# Side-chain substitutions in a minibinder against a bacterial YcfA family protein

Target, a bacterial YcfA family protein: MSQADKLLAKILSGTSDKNIAFEQLCQLLIKLGFDERIRGSHHIYTKDGIEEILNLQPKQGKAKAYQVKQVREVILKYELGEQDESAL

Starting binder, 71 residues: LAGLSPEEREREIRRRAREPGRRSAARMLETFLEELGESIRAGKSREVLLDELRYAASDLEMYMALYEEAQ

Folding the sequences together gives this model.
């Protein structure tokens, strides 16, 4: 169902970092609980408990691979792809 | 010297308050340089390489502004 769930799996696999739609990456971060601030072309993402600041900007509608890699590293470091499993 | 002078201690406290932004900027540059190296090996044109550099410079400038806000 969710495009965000499909995108998350794609990012975590690391197979298509050069082909990630910028808008979908931004919506994924919002779904993962990041706060967004927009400054010019830059979309800045922060979340309580996360040290890193994610600073993204589009190029021809896509995110750059190095930004996708940064996003993946943060998702893995803080286990953000598993938050809905905290029923235990 | 286990401790720092008072001036050195205050400088270190301010440095640590800005550390997340500095770490994010440093990681961005590391990953960008990997991507730039790939572009060079792929034979990308001078115009493409300069555009990639301009894009990364904009990212670095934004991280620098974010450092200042973290004070």
């Amino acid at each position: 169902m969710s495009q965000a769930d499909k995108l998350l799996a794609k990012i975590l696999s690391g197979t298509s970092d050069k082909n990630i739609a910028f808008e979908q990456l931004c919506q994924l971060l919002i779904k993962l609980g990041f706060d967004e601030r927009i400054r010019g072309s830059h979309h800045i993402y922060t979340k309580d408990g996360i040290e890193e600041i994610l600073n993204l900007q589009p190029k021809q509608g896509k995110a750059k691979a190095y930004q996708v890699k940064q996003v993946r590293e943060v998702i893995l470091k803080y286990e953000l792809g598993e938050q809905d499993e905290s029923a235990l | 010297l286990a401790g720092l002078s008072p001036e050195e201690r205050e400088r270190e406290i301010r440095r640590r308050a800005r550390e997340p932004g500095r770490r994010s900027a440093a990681r961005m540059l590391e990953t960008f340089l990997e991507e730039l190296g790939e572009s060079i090996r792929a034979g990308k044109s001078r115009e493409v390489l300069l555009d990639e550099l301009r894009y990364a410079a904009s990212d670095l400038e934004m991280y620098m502004a974010l450092y200042e806000e973290a004070q």

The target site combines strand residues (Arg37, Arg39, His42, Ile44, Asn55), loop residues (including Glu51, Ile53, Gln57, Lys59 and Lys64) and a helix bearing Tyr66, Gln67, Lys69, Gln70 and Glu73. The binder meets it with two helices, the first including positions 17 to 35 and the second 51 to 69.

All structures and binding effects here are computed rather than measured. Each design modifies the template, meaning the best binder so far.

## 1. F32L+Y55K

Q: Binder Phe32 rests on target Tyr66. Binder Tyr55 lies against target Gln57, Lys59, Lys64, Tyr66 and Gln67, hydrogen-bonding to both glutamines. Could F32L+Y55K boost binding?

A: No, predicted binding falls sharply, and no reliable pose emerges. Lost aromatic packing is a plausible cause, though neither substitution is tested alone.

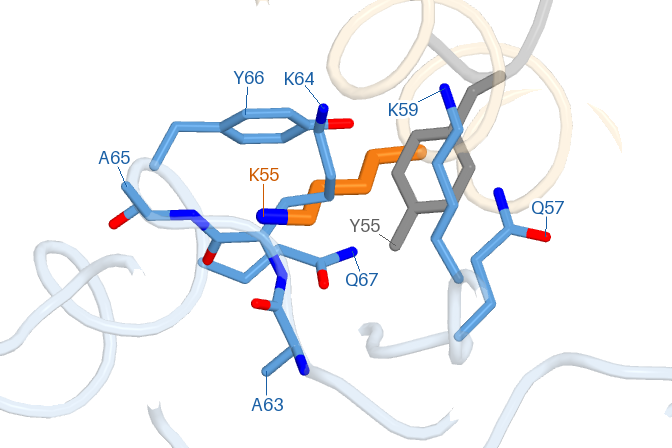
Y55K overlaid on the template's pose near target Gln57 and Tyr66, with the old side chain gray, the new orange and target residues blue. Only one of the repeated predictions is pictured each time, with dashes for its possible hydrogen bonds; the text counts only contacts that most of the models share.

## 2. R27K+F32I+L66M

Q: Binder Arg27 pairs with target Glu73, binder Phe32 touches target Tyr66, and binder Leu66 meets target Ile44 and Ile53. Does R27K+F32I+L66M at least match the template?

A: No, it is predicted to fall short. Its placement is uncertain, but since charge and hydrophobic character are preserved, side-chain shape may matter.

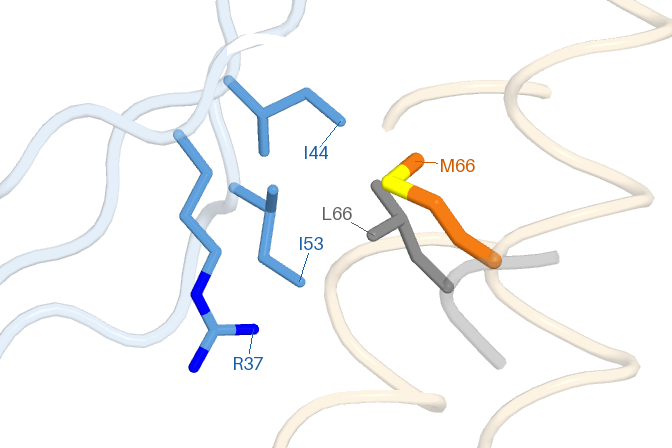
L66M beside target Arg37, Ile44 and Ile53.

## 3. S24V

Q: Binder Ser24 hydrogen-bonds to the backbone of target Ile53. Does S24V reduce affinity?

A: No, predicted affinity stays about level. Valine leans on target Glu52, while binder positions 24 and 63 both lose their bonds to target Ile53. The new packing may offset those losses.

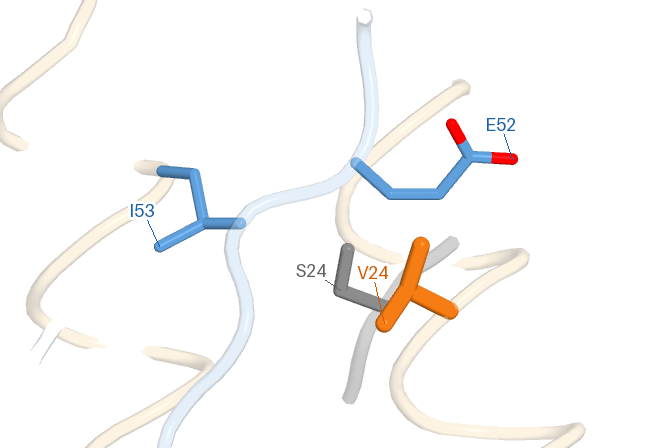
S24V beside target Glu52 and Ile53.

## 4. D51E

Q: Binder Asp51 forms a salt bridge with target Lys59. Could D51E strengthen binding?

A: No, modelled binding hardly changes. The longer acid only grazes Lys59, and binder Asp59 gains packing against target Gln57. The bridge seems dispensable.

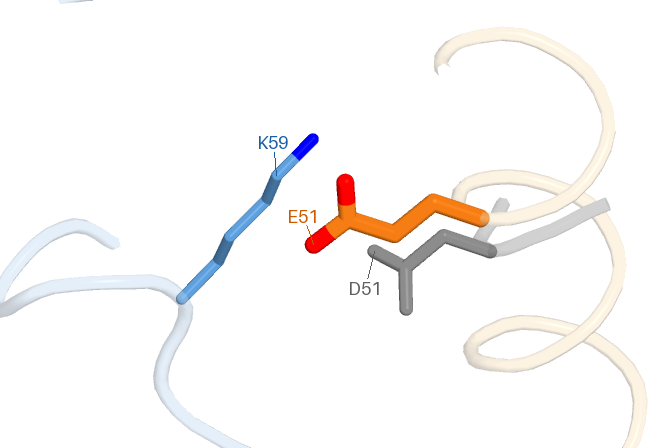
D51E beside target Lys59.

## 5. A17T+P20A

Q: Binder Ala17 has no lasting target contact, and binder Pro20 rests against target Glu51. Is A17T+P20A at least as good as the template?

A: Yes, it is predicted to surpass it, and becomes the template. Thr17 also lacks a lasting contact and Ala20 scarcely reaches target Glu51, so contacts do not explain the gain. Alanine may suit the helix better than proline.

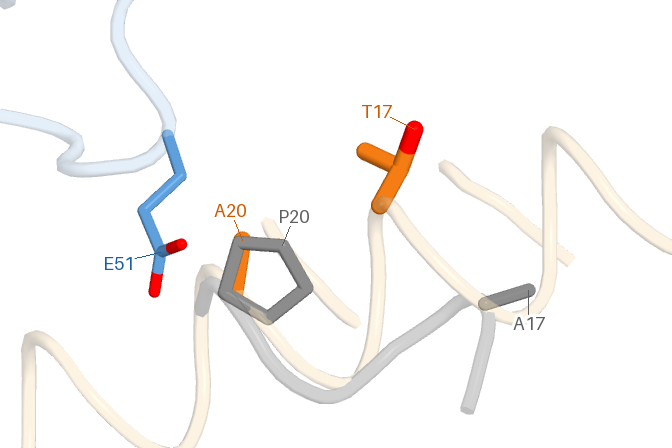
P20A and A17T, with target Glu51.

## 6. D51S+D59E+Y63F

Q: Binder Asp51 pairs with target Lys59, binder Asp59 hydrogen-bonds to target Gln57, Tyr66 and Gln67, and binder Tyr63 bonds to target Ile53's backbone. Does D51S+D59E+Y63F reduce affinity?

A: Yes, predicted affinity drops steeply, leaving no dependable pose. Removing a charge and a hydroxyl while lengthening Asp59 may disrupt several polar contacts together.

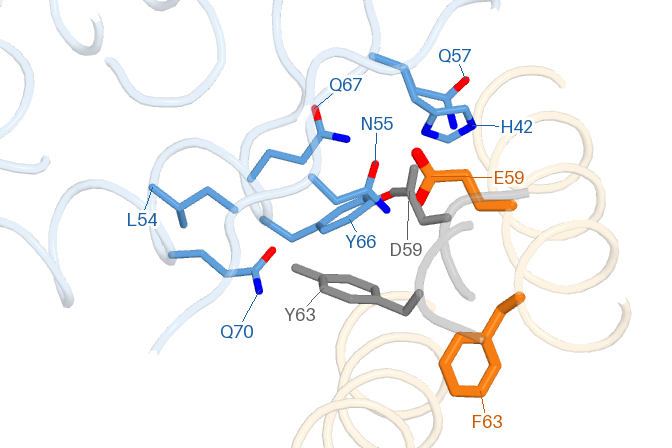
D59E and Y63F overlaid on the template's pose near target Asn55, Gln57, Tyr66 and Gln67.

## 7. D59S

Q: Besides bonding to target Gln57, Tyr66 and Gln67, binder Asp59 uses its backbone to hydrogen-bond to target Asn55. Could D59S boost binding?

A: No, it is expected to weaken binding. Only the backbone bond survives. Serine is probably too short to reach the polar groups that the carboxylate links.

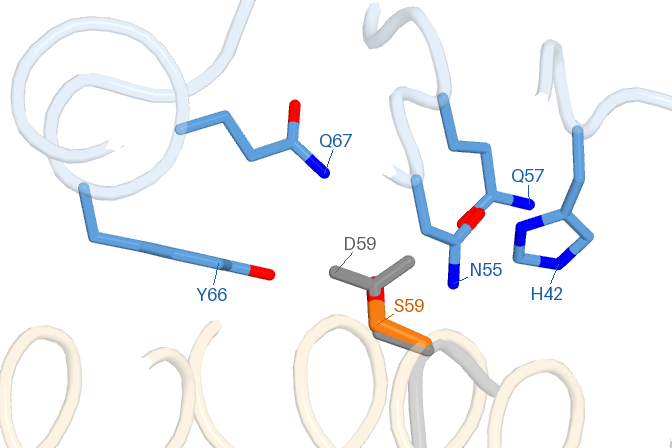
D59S among target Asn55, Gln57, Tyr66 and Gln67.

## 8. E35Q

Q: Binder Glu35 lies against target Tyr66 and hydrogen-bonds to its backbone. Does E35Q keep up with the template?

A: Yes, it roughly matches it in the prediction, but is not kept. Glutamine preserves both contacts, suggesting that they need no charge. Binder Tyr55 and Asp59 each trade a bond to target Gln57 for an interaction with target Lys64.

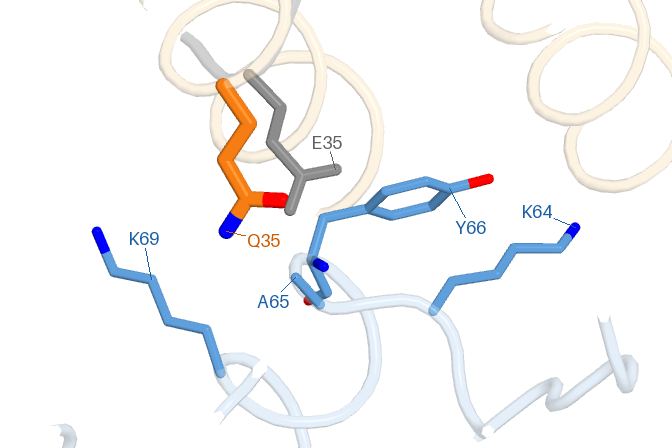
E35Q beside target Lys64, Tyr66 and Lys69.

## 9. E52K

Q: Binder Glu52 only brushes target Lys64. Does E52K lower affinity?

A: Yes, computed affinity falls greatly, and the binder cannot be placed reliably. A positive charge near target Lys59 and Lys64 probably brings repulsion, which needs no close contact.

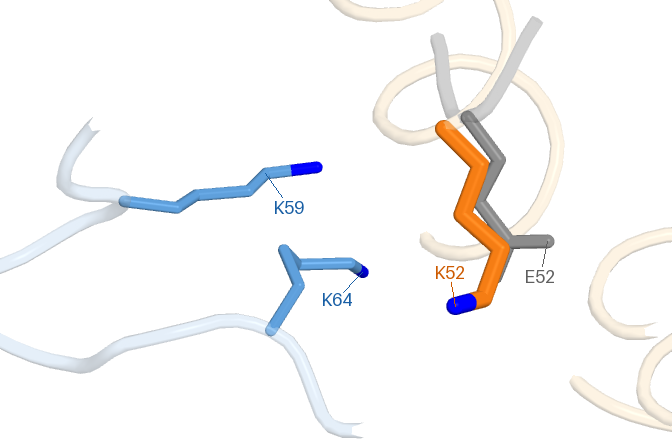
E52K overlaid on the template's pose near target Lys59 and Lys64.

## 10. M62G+L66R

Q: Binder Met62 nestles among target Arg39, His42, Ile44 and Asn55, and binder Leu66 also touches that isoleucine. Could M62G+L66R improve binding?

A: No, predicted binding is far weaker, with no trustworthy pose. Glycine removes a nonpolar side chain, and arginine brings positive charge near target Arg37 and Arg39. Either could be responsible.

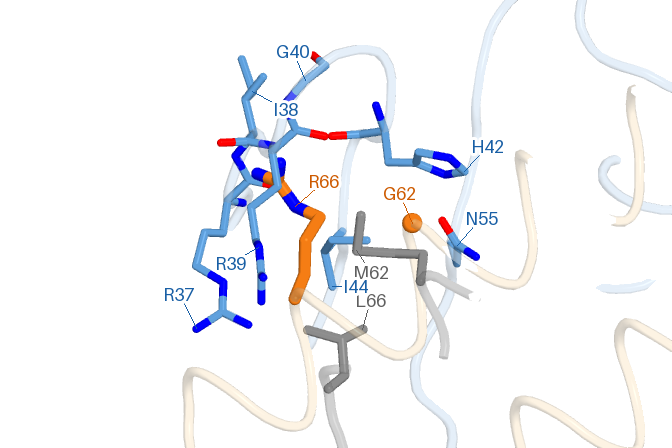
L66R and M62G overlaid on the template's pose near target Arg37, Arg39, His42 and Ile44.

## 11. R23N+Y55L+D59V

Q: Binder Arg23 pairs with target Glu51, while binder Tyr55 and Asp59 both engage target Gln57 and Tyr66. Does R23N+Y55L+D59V reach the template's standard?

A: No, it is predicted to fall far short, and its contacts are uncertain. Valine cannot make aspartate's side-chain hydrogen bonds, which probably contributes, as in design 7. Losing the ring and the salt bridge may add to the cost.

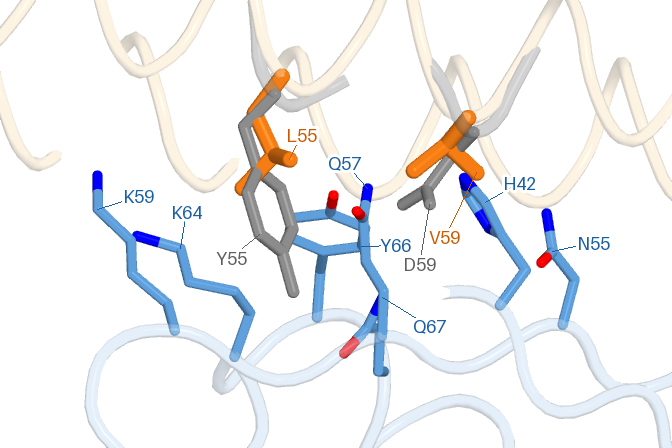
Y55L and D59V overlaid on the template's pose near target Gln57, Lys64, Tyr66 and Gln67.

## 12. T31N

Q: Binder Thr31 sits against target Lys69. Does T31N reduce affinity?

A: No, it raises predicted affinity, and this design becomes the template. Asn31 touches both target Tyr66 and Lys69, although binder Met28 loses contact with target Gln70. The amide may fit this partly polar surface better than branched threonine.

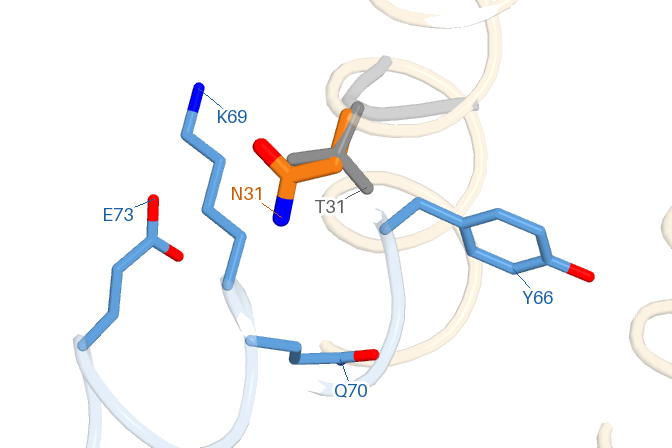
T31N beside target Tyr66, Lys69 and Gln70.

## 13. G21V+E35Q+Y55F

Q: Binder Gly21 grazes target Ile53, and binder Glu35 now bridges to target Lys64 besides contacting target Tyr66. Binder Tyr55 lies against target Gln57, Lys59 and Lys64. Could G21V+E35Q+Y55F boost binding?

A: Yes, predicted binding improves greatly, and all three enter the template. Phe55 keeps tyrosine's contacts and adds target Pro58 and Tyr66. Gln35 loses the bridge but holds target Tyr66, and Val21 remains marginal. Binder Tyr63 loses its packing on target Ile53 and a bond to target Gln70. A better-seated ring may explain the gain, but Y55F is not tested alone.

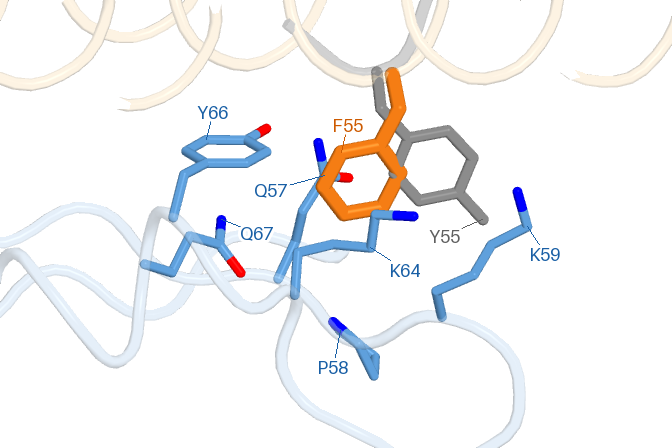
Y55F among target Gln57, Pro58, Lys59, Lys64 and Tyr66.

## 14. M62N+E69W

Q: Binder Met62 covers target Arg39, His42, Ile44 and Asn55, and binder Glu69 pairs with target Arg37 and Arg39. Does M62N+E69W at least equal the template?

A: No, its modelled binding is far poorer. Asn62 hydrogen-bonds to target Arg39 and Asn55 but leaves Ile44, and Trp69 finds no stable partner. The new bonds apparently cannot replace the lost packing and salt bridges.

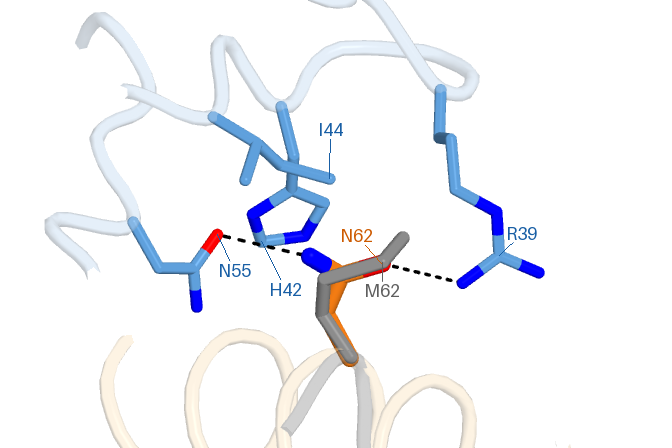
M62N among target Arg39, His42, Ile44 and Asn55.

## 15. E34W+S58Q+M62E

Q: Binder Glu34 pairs with target Lys69, binder Ser58 hydrogen-bonds to target His42, and binder Met62 covers the patch around target Ile44. Does E34W+S58Q+M62E reduce affinity?

A: Yes, expected affinity is much lower, without a convincing pose. A lost salt bridge, crowding at His42 and a charge against Ile44 are all possible causes.

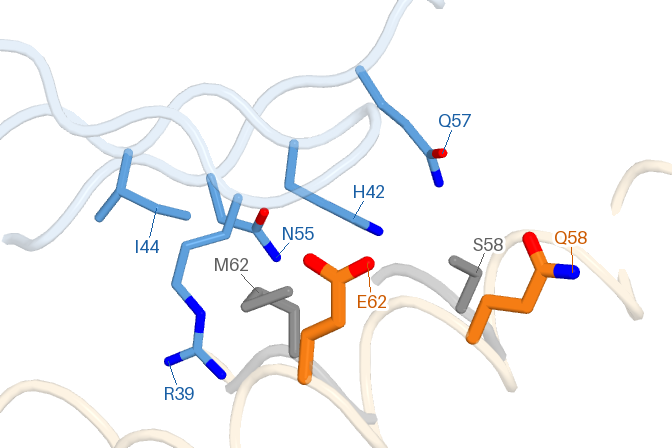
M62E and S58Q overlaid on the template's pose near target Arg39, His42 and Ile44.

## 16. L66G

Q: Binder Leu66 rests on target Ile44. Could L66G strengthen binding?

A: No, predicted binding weakens sharply. Glycine makes no lasting contact, which suggests that covering Ile44 matters, though it may also loosen the binder's helix.

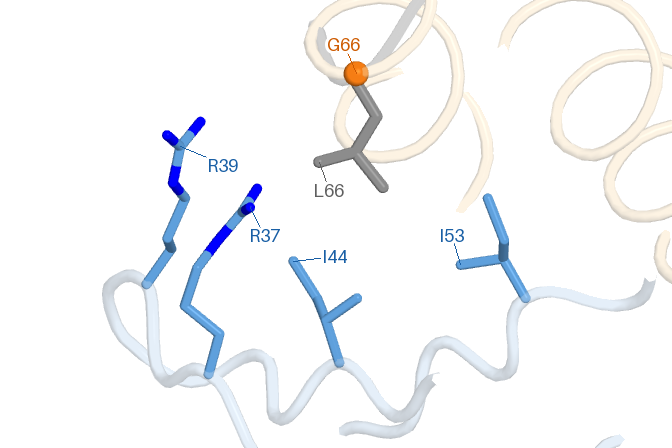
L66G near target Arg37, Arg39, Ile44 and Ile53.

## What the target wants

The best binder is design 13, which carries A17T+P20A+G21V+T31N+E35Q+Y55F. Its interface is confidently modelled, and it is predicted to bind far better than the start.

Final sequence: LAGLSPEEREREIRRRTREAVRRSAARMLENFLEQLGESIRAGKSREVLLDELRFAASDLEMYMALYEEAQ

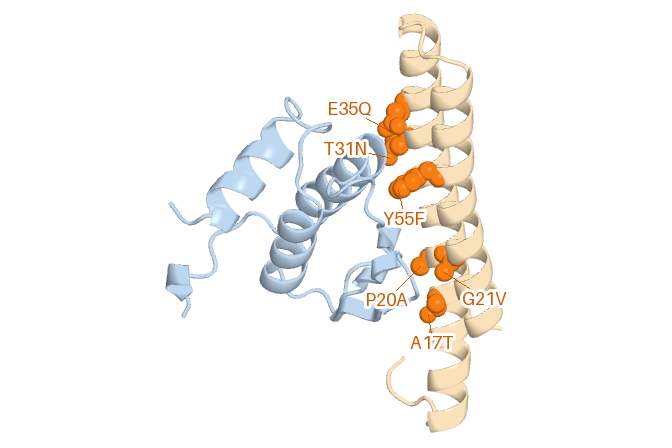
The final complex, target pale blue and binder pale orange, with side chains that differ from the start as orange spheres.

On the binder's second helix, the predictions favor aspartate at 59 to link target Gln57, Tyr66 and Gln67, and leucine at 66 to cover target Ile44. Evidence from combined substitutions also supports phenylalanine at 55, methionine at 62, and an acid at 69 facing target Arg37 and Arg39.

On the first helix, they favor asparagine at 31 against target Lys69 and, less certainly, phenylalanine at 32 against target Tyr66 and the pairing of Thr17 with Ala20. Binder positions 24, 35 and 51 tolerate the modest substitutions tried singly.

The predictions argue against placing a positive charge at binder position 52, trimming the side chains at 59 or 66, or trading the nonpolar cover over target Ile44 for polar or charged groups.